# Antibody recognition of 5-carboxymethyl-2-hydroxymuconate isomerase

The target, 5-carboxymethyl-2-hydroxymuconate isomerase from Pseudomonadota: MPHCIVEHSASLDGELILPLVFSGAMKSALFEADGSDIKVRSIAYQCYLTGQATSYFVHVVLKILSGRTPAQKQMLSRSVLAQLQTLEIPRCSLTAEVVDIERASYSKWVSGS

The starting binder, an antibody Fv: VH: QVQLQESGPGLVKPSETLSLTCTVSGFDPTGYRYHWVRQAPGKGLEWLGVISFSGKTKYNTPFTSRLTISVDTSKNQFSLKLSSVTAADTAVYYCARSRASGFEHWGQGTLVTVSS VL: EIVLTQSPDFQSVTPKEKVTITCRASQSVERFLHWYQQKPDQSPKLLIKHADVLQSGIPSRFSGSGSGTDFTLTINSLEAEDAATYYCQQDYKKPLTFGQGTKLEIK

Backbone model:
Amino acid sequence: MPHCIVEHSASLDGELILPLVFSGAMKSALFEADGSDIKVRSIAYQCYLTGQATSYFVHVVLKILSGRTPAQKQMLSRSVLAQLQTLEIPRCSLTAEVVDIERASYSKWVSGS
Amino acid sequence: QVQLQESGPGLVKPSETLSLTCTVSGFDPTGYRYHWVRQAPGKGLEWLGVISFSGKTKYNTPFTSRLTISVDTSKNQFSLKLSSVTAADTAVYYCARSRASGFEHWGQGTLVTVSS
Amino acid sequence: EIVLTQSPDFQSVTPKEKVTITCRASQSVERFLHWYQQKPDQSPKLLIKHADVLQSGIPSRFSGSGSGTDFTLTINSLEAEDAATYYCQQDYKKPLTFGQGTKLEIK
């Protein structure tokens, strides 16, 4: 059940970014096969500063239930990054990190159809 | 590798609806946007509008009352309908695809003539 | 709406000369400015995106520069096959807009 939170430069289109993050999480094979448990959302930043070599950024925080190995987490972040790289935005910093959610304190309910 | 191809009638009568389809072949539609662009004979390029594969649209201001762009994901197609056409709508119509920016792929274009 | 104004509208040029085409935006488009080549009876072809990124398969004699409002397309040693109409285009803000075009003829 990943919560994928995207932070990005406001000049970039979040509607292009969200499907790529979703696809990267799917391709990791760590979650439901139909993607029903993946949630992706974004926040655009009007004010930000990057290093002189870059003009834009996209950062993804992948919040997942604890218990995955370091290798699984690295594969997840790499899978998401690979999808983001297909944007081919020059002078753009692309990053992804994985953050554990404590299993014992996590609650979930989904309404039926 | 990706190919876009326009199809539809080449002749449309004034006041009727111009209807075109763009068929997209060859790969994953995720994260792309699909555009219609036209060019009147001897004139420049004019952006008409865009649709995402999810169906969200945006139209150029002069066309908001007459233009509908739609997508059929089961057929890998998106379509243009332009109502109440006049001779001023005679143009070559292109479909095009973008990812983050720039129209990297274009159809061959199809001439639509509006004539009595 | 962001208006793109190209200069010149038309230029007749000798092979092997350097050609410069400009595009001025009515407001900043940052680097979201792209250049296309269109030959007669063909669809446009993307040459340069993001002001200065040469696309795969495009000859190295083409280059782009600029940011904000003022942009330049340069052809360093014009070849006969470069006779075409050139367009700038912005996708910084909808509606997407094109410049009016610059037609280059050889000789």
């Amino acid at each position: 059940m990943p919560h994928c939170i995207v932070e990005h430069s406001a000049s970039l289109d979040g509607e292009l970014i969200l499907p790529l993050v979703f696809s990267g999480a799917m391709k990791s094979a760590l979650f439901e096969a139909d993607g029903s448990d993946i949630k992706v959302r974004s926040i655009a930043y009007q004010c930000y500063l990057t290093g002189q070599a870059t003009s834009y950024f996209v950062h993804v925080v992948l919040k997942i239930l604890s218990g995955r190995t370091p290798a699984q987490k690295q594969m997840l972040s790499r899978s998401v990054l690979a999808q983001l790289q297909t944007l081919e935005i020059p002078r753009c910093s692309l990053t992804a990190e994985v953050v554990d959610i404590e299993r014992a304190s996590y609650s979930k309910w989904v309404s039926g159809s | 590798q990706v190919q876009l191809q326009e199809s539809g009638p080449g002749l449309v009568k004034p006041s009727e609806t111009l209807s075109l389809t763009c068929t997209v072949s060859g790969f994953d539609p995720t994260g792309y946007r699909y555009h219609w662009v036209r060019q009147a004979p001897g004139k420049g390029l004019e952006w008409l509008g865009v649709i995402s594969f999810s169906g969200k649209t945006k139209y150029n201001t002069p066309f908001t009352s007459r233009l509908t762009i739609s997508v059929d994901t089961s057929k890998n197609q998106f379509s243009l309908k332009l109502s109440s056409v006049t001779a001023a709508d005679t143009a070559v119509y292109y479909c095009a695809r973008s990812r983050a920016s720039g129209f990297e792929h274009w159809g061959q274009g199809t001439l639509v003539t509006v004539s009595s | 709406e962001i208006v793109l104004t190209q200069s010149p509208d038309f230029q007749s040029v000798t092979p092997k000369e350097k050609v410069t085409i400009t595009c001025r935006a009515s407001q900043s488009v940052e680097r979201f400015l792209h250049w296309y080549q269109q030959k007669p009876d063909q669809s446009p072809k993307l040459l340069i995106k993001h002001a200065d990124v040469l696309q795969s398969g495009i000859p190295s004699r083409f280059s782009g520069s600029g940011s904000g409002t003022d942009f330049t397309l340069t052809i360093n040693s014009l070849e006969a096959e470069d006779a075409a109409t050139y367009y700038c285009q912005q996708d910084y803000k909808k509606p997407l807009t094109f410049g009016q075009g610059t037609k280059l003829e050889i000789k």

The site includes a helical stretch, where acidic D13 and E15 lie beside nonpolar L12, L16, I17, P19 and L20. A second segment, T86 to R91, mixes hydrophobic side chains with charged E88 and R91, while S11 and Y56 face the light chain.

Binder residues carry H: for heavy or L: for light, and target residues have no prefix. Numbering runs sequentially along each chain. All structures and binding effects here are computed predictions, not measurements. Each candidate is made from the working design, the best so far.

## The light chain at Y56 and R91

The first candidate combines L:R31K and L:F32S. L:R31 lies against the like-charged R91, and L:F32 rests on S11 and Y56. The predicted outcome is a large loss of binding, and the starting design stays. No reliable pose emerges, but since lysine keeps the charge, losing the aromatic ring is a plausible cause.

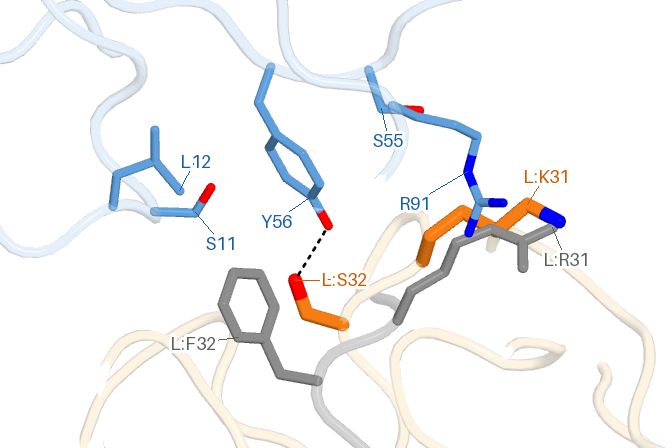
L:R31K and L:F32S near S11, Y56 and R91, with old side chains in gray, new ones in orange and target residues in blue. Only one of the repeated predictions is pictured each time, with dashes for its possible hydrogen bonds; a bond that most other predictions lack is treated as absent in the text.

L:R31Y alone replaces the same arginine beside R91. The prediction is favorable, and the mutation enters the working design. The tyrosine packs against Y56 as well as R91, and elsewhere H:R33 gains a salt bridge to E15. A neutral ring probably relieves charge repulsion while adding packing surface.

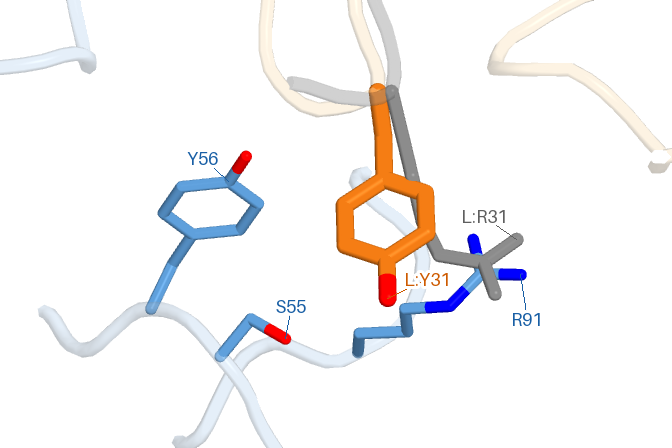
L:R31Y with S55, Y56 and R91.

## The heavy chain along the helix

H:Y32H changes a residue that only grazes L16. Following this mutation, the modelled complex is about equally stable, and the tyrosine is retained. Histidine makes the same marginal contact, which suggests that neither ring contributes much.

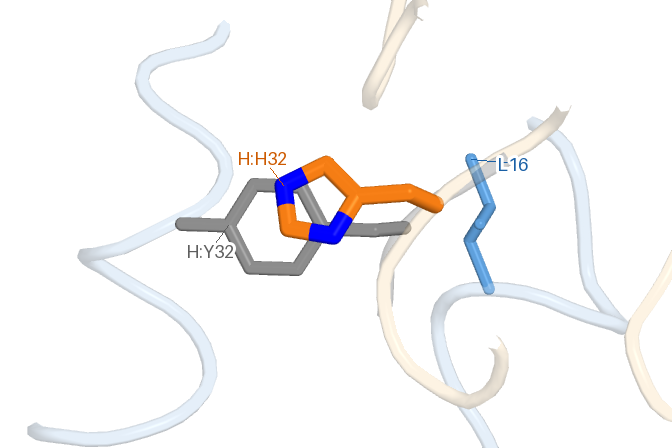
H:Y32H beside L16.

The next candidate carries H:G31W, H:R99Y and L:F32L. H:G31 brushes L16, P19 and L20, and L:F32 covers S11 and Y56. H:R99 hydrogen-bonds to the side chain and backbone of T86 and lies along T86 and L87. The computed outcome is a loss of binding, so the mutations are dropped.

Tryptophan packs against P19 and L20, but H:T30 loses its contact with P19. The tyrosine keeps a hydrogen bond to T86 while giving up the backbone bond and L87, and leucine hardly reaches S11 and Y56. These losses may outweigh the gains, which include new light-chain contacts with S55 and Y56.

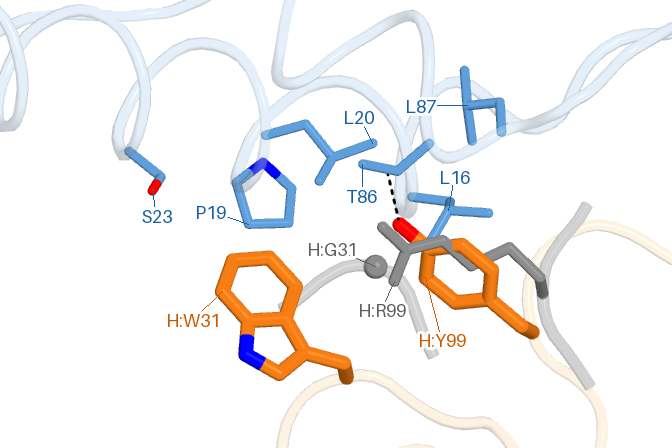
H:R99Y and H:G31W with P19, L20, T86 and L87.

H:R33K and H:K56S alter the basic residues facing the acidic patch. H:R33 forms salt bridges with D13 and E15 and touches L16, while H:K56 also pairs with E15. The predicted effect is favorable, and both mutations are carried forward. H:K33 preserves the arginine's contacts, whereas H:S56 scarcely meets E15. The salt bridge from H:K56 thus appears dispensable, though the contacts do not explain the gain.

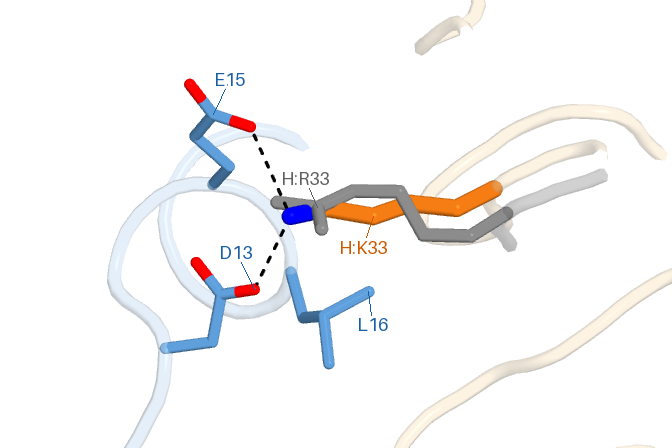
H:R33K with D13, E15 and L16.

H:T30R and L:F32Y enlarge a threonine resting on P19 and L20 and the phenylalanine against S11 and Y56. Following these mutations, the complex is predicted to be far less stable, and neither is kept. The pose is uncertain. A charge beside nonpolar residues, or a hydroxyl in a snug site, could be responsible.

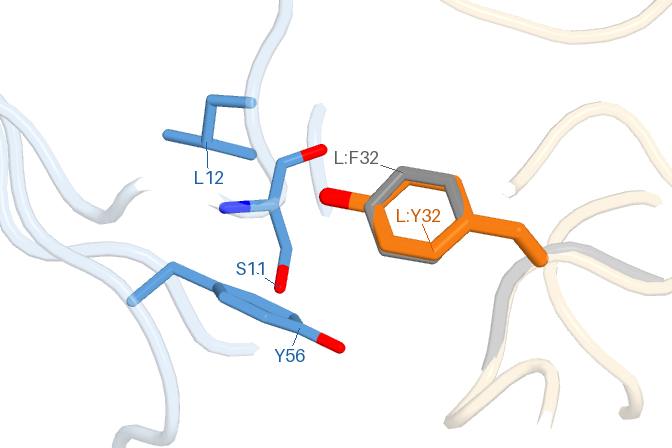
L:F32Y, overlaid on the earlier design's pose, with S11, L12 and Y56.

## The hydrophobic patch and its charged borders

H:A100M lengthens an alanine touching L87 and I89, while L:F32E puts an acid in place of the ring at S11 and Y56. The expected outcome is a large loss of binding, and the working design stands.

Methionine extends the packing to L12, D13 and L16, and glutamate hydrogen-bonds to Y56. However, L:E30 loses its hydrogen bonds to S11 and Y56, and E15 trades its salt bridge with H:K33 for hydrogen bonds to H:S52 and H:S54. An acid replacing aromatic packing, close to acidic L:E30, is the likelier problem.

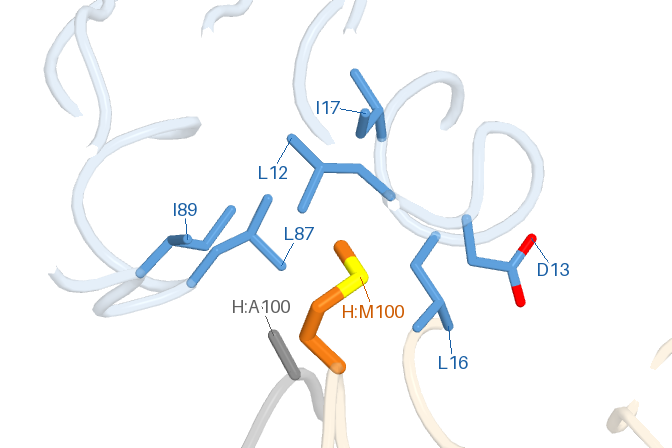
H:A100M among L12, D13, L16, I17, L87 and I89.

H:S56P, H:S101T and L:K49Q come together. H:S56 skims E15, H:S101 skims L87 and E88, and the framework residue L:K49 forms a salt bridge with E88. The prediction is unfavorable, and the candidate is set aside. None of the new side chains holds a steady target contact. Added contacts from L:Y31 and L:H50 apparently fail to make up for the lost charge pair.

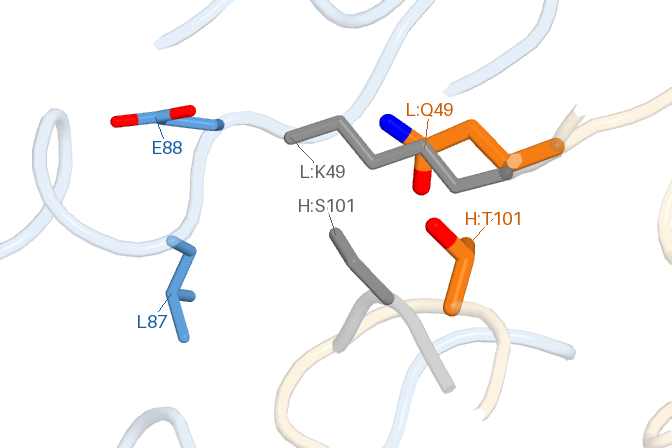
H:S101T and L:K49Q near L87 and E88.

H:T30G removes the side chain on P19 and L20, and H:R99F replaces the arginine that holds T86 and L87. Following this pair, the computed complex is much less stable, so both are discarded. No dependable pose is available, but glycine offers little packing surface and a phenyl ring cannot reproduce the hydrogen bonds to T86. Either could matter.

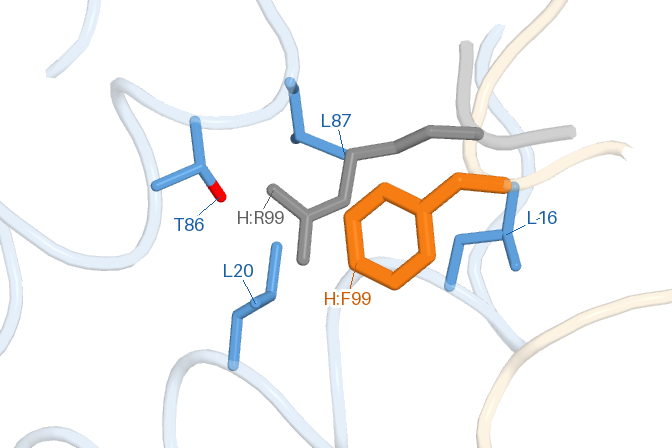
H:R99F with L16, L20, T86 and L87.

Another candidate joins H:R99Y, at the T86 and L87 contact, with L:Y31V and L:D52Y. L:Y31 lies against Y56 and R91, and L:D52 forms a salt bridge with R91. The predicted outcome is a large loss of binding, and the working design is unchanged. The binder cannot be placed with confidence, though R91 plausibly suffers from losing both its aromatic neighbor and its counter-charge.

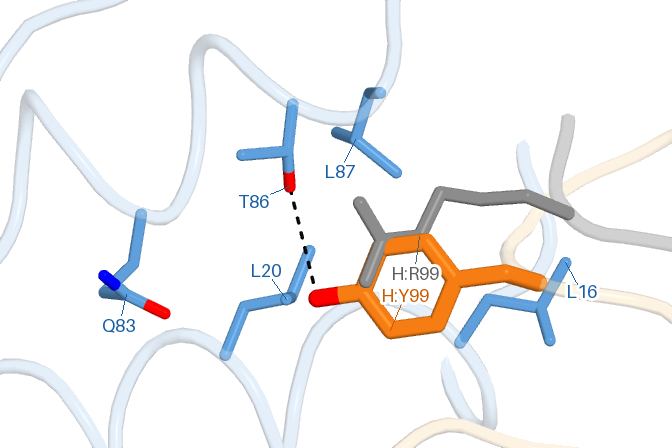
H:R99Y with L16, L20, Q83, T86 and L87.

H:A100V, L:Y31M and L:F32L introduce a branched side chain at the L87 and I89 contact and replace the rings that meet S11, Y56 and R91. The modelled effect is strongly unfavorable, and none is adopted. The new contacts are unresolved. Hydrophobic character alone may be a poor substitute for flat rings around Y56.

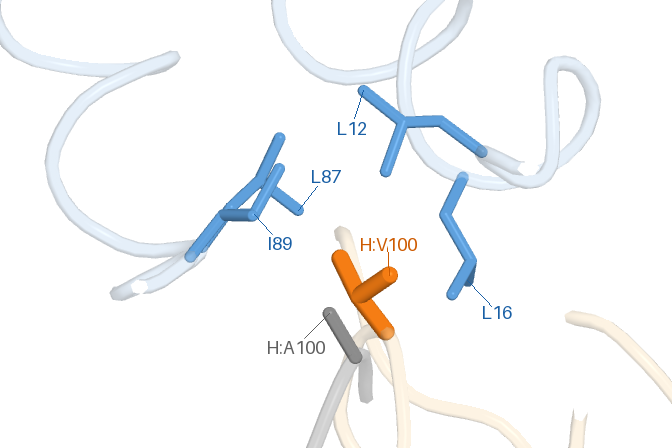
H:A100V with L12, L16, L87 and I89.

L:Y31I and L:K49Y change the ring on Y56 and R91 and the lysine paired with E88. Following these mutations, the complex is expected to be far less stable, and they are not retained. Isoleucine touches Y56 and P90 but not R91, and L:Y49 offers E88 a hydrogen bond in place of a salt bridge. L:D52 also loses its bridge to R91, and L:V53 leaves P90. Weaker charge pairing along this loop is a likely cause.

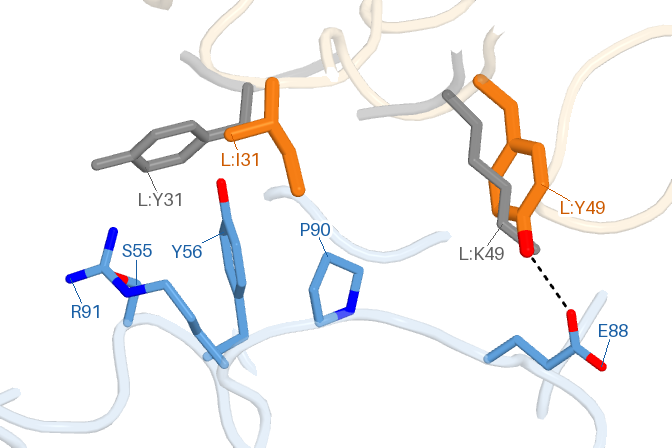
L:Y31I and L:K49Y with Y56, E88, P90 and R91.

H:K33T and H:S101R move a positive charge between heavy-chain loops. H:K33 engages D13, E15 and L16, while H:S101 lightly touches L87 and E88. The computed outcome is a large loss of binding, so the working design stays. The arginine pairs with D13 and hydrogen-bonds to the S11 backbone, but threonine makes no lasting contact. H:R99 also loses L87, and H:A100 loses I89. The placement of the charge seems to matter.

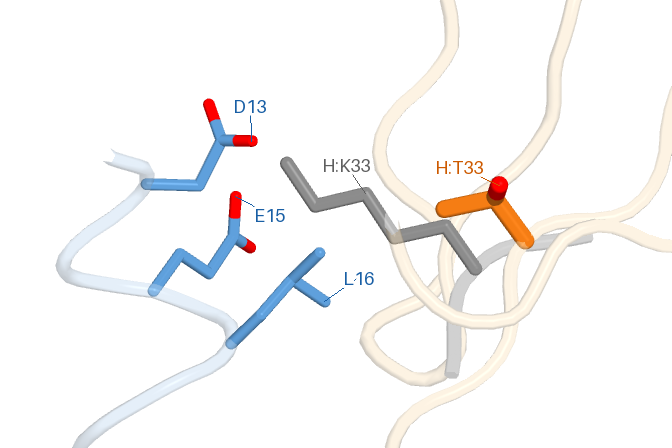
H:K33T with D13, E15 and L16.

H:S101D, L:E30Q and L:Y31H alter the serine bordering L87 and E88, the glutamate hydrogen-bonded to S11 and Y56, and the tyrosine on Y56 and R91. The prediction is strongly unfavorable, and all are dropped. Without a trustworthy pose, the cause is conjectural: aspartate may repel E88, and the light-chain mutations may loosen the hold on Y56.

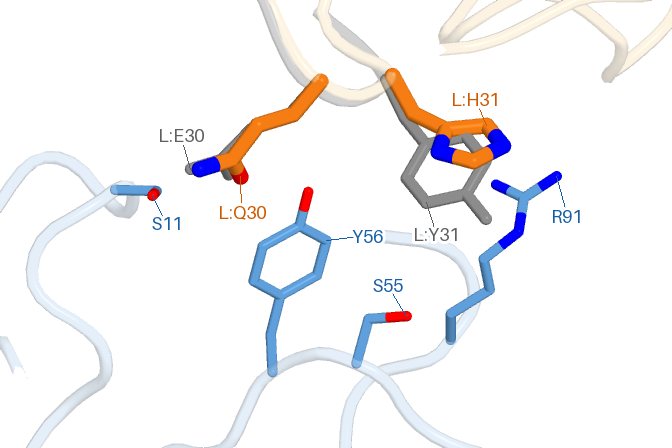
L:Y31H and L:E30Q, overlaid on the earlier design's pose, with S11, Y56 and R91.

H:R99M and L:Y31F strip the polar ends from the arginine at T86 and L87 and the tyrosine at Y56 and R91. Following this pair, the modelled complex is much less stable, and neither is carried forward. Its geometry is uncertain. Methionine cannot supply the arginine's hydrogen bonds, which may explain the result, although the missing tyrosine hydroxyl could also contribute.

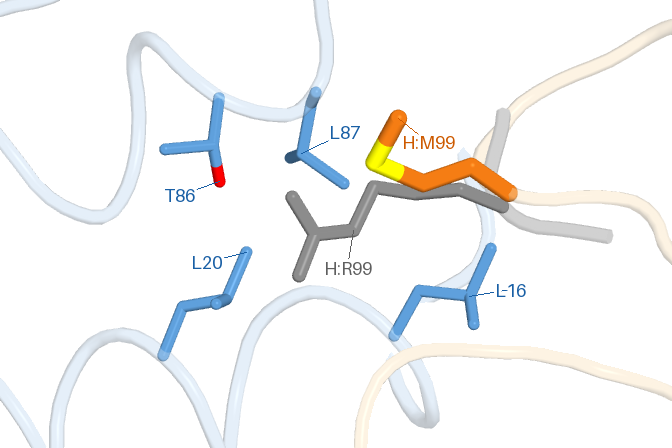
H:R99M with L16, L20, T86 and L87.

H:F53Q, H:A100M and L:D91T form the next candidate. H:A100 contacts L87 and I89, while H:F53 and L:D91 have no steady target partner. The predicted outcome is a gain in binding, and all three enter the working design.

Methionine reaches across L12, D13, L16, I17, L87 and I89, and the retained L:F32 adds a contact with L12. H:Q53 and L:T91 still make no steady contact. Fuller packing of this largely nonpolar patch is a plausible reason, though the companion mutations could act indirectly. The result also supports suspicion of L:F32E in the earlier methionine candidate.

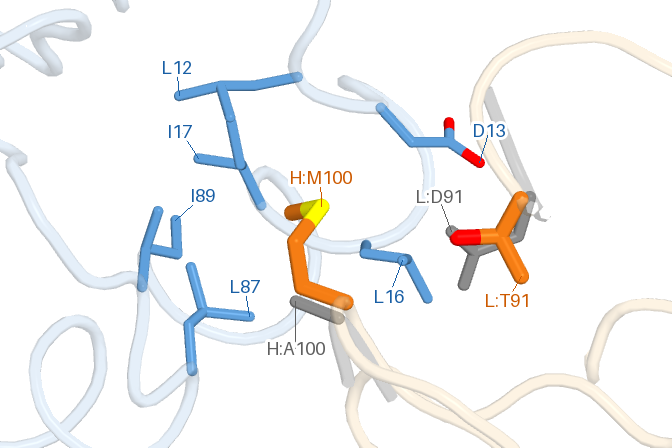
H:A100M and L:D91T with L12, D13, L16, I17, L87 and I89.

## The whole interface

The best design overall carries H:R33K, H:F53Q, H:K56S, H:A100M, L:R31Y and L:D91T. It is predicted to bind far better than the starting antibody, with a confidently modelled interface.

Its sequence: VH: QVQLQESGPGLVKPSETLSLTCTVSGFDPTGYKYHWVRQAPGKGLEWLGVISQSGSTKYNTPFTSRLTISVDTSKNQFSLKLSSVTAADTAVYYCARSRMSGFEHWGQGTLVTVSS VL: EIVLTQSPDFQSVTPKEKVTITCRASQSVEYFLHWYQQKPDQSPKLLIKHADVLQSGIPSRFSGSGSGTDFTLTINSLEAEDAATYYCQQTYKKPLTFGQGTKLEIK

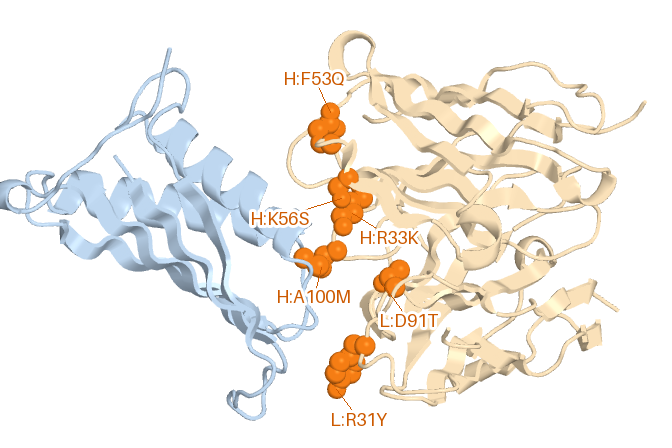
The final complex, with the target in pale blue, the binder in pale orange and side chains that differ from the start as orange spheres.

On the heavy chain, the predictions favor a long, flexible hydrophobic residue, H:M100, spanning the patch between L16 and I89. Around it they favor H:K33 against D13 and E15, H:R99 hydrogen-bonded to T86, and a compact H:T30 on P19.

On the light chain, they favor the aromatic L:Y31 and L:F32 around Y56, supported by hydrogen bonds from L:E30. The target's charged loop is best met with opposite charges, L:K49 at E88 and L:D52 at R91.

They argue against arginine at L:31 beside R91, against replacing either light-chain ring even with a close relative, and against giving up the charged groups of H:K33, H:R99, L:K49 or L:D52. Only L:R31Y shows a predicted gain in isolation, so the other preferences remain inferences from contacts and combined mutations.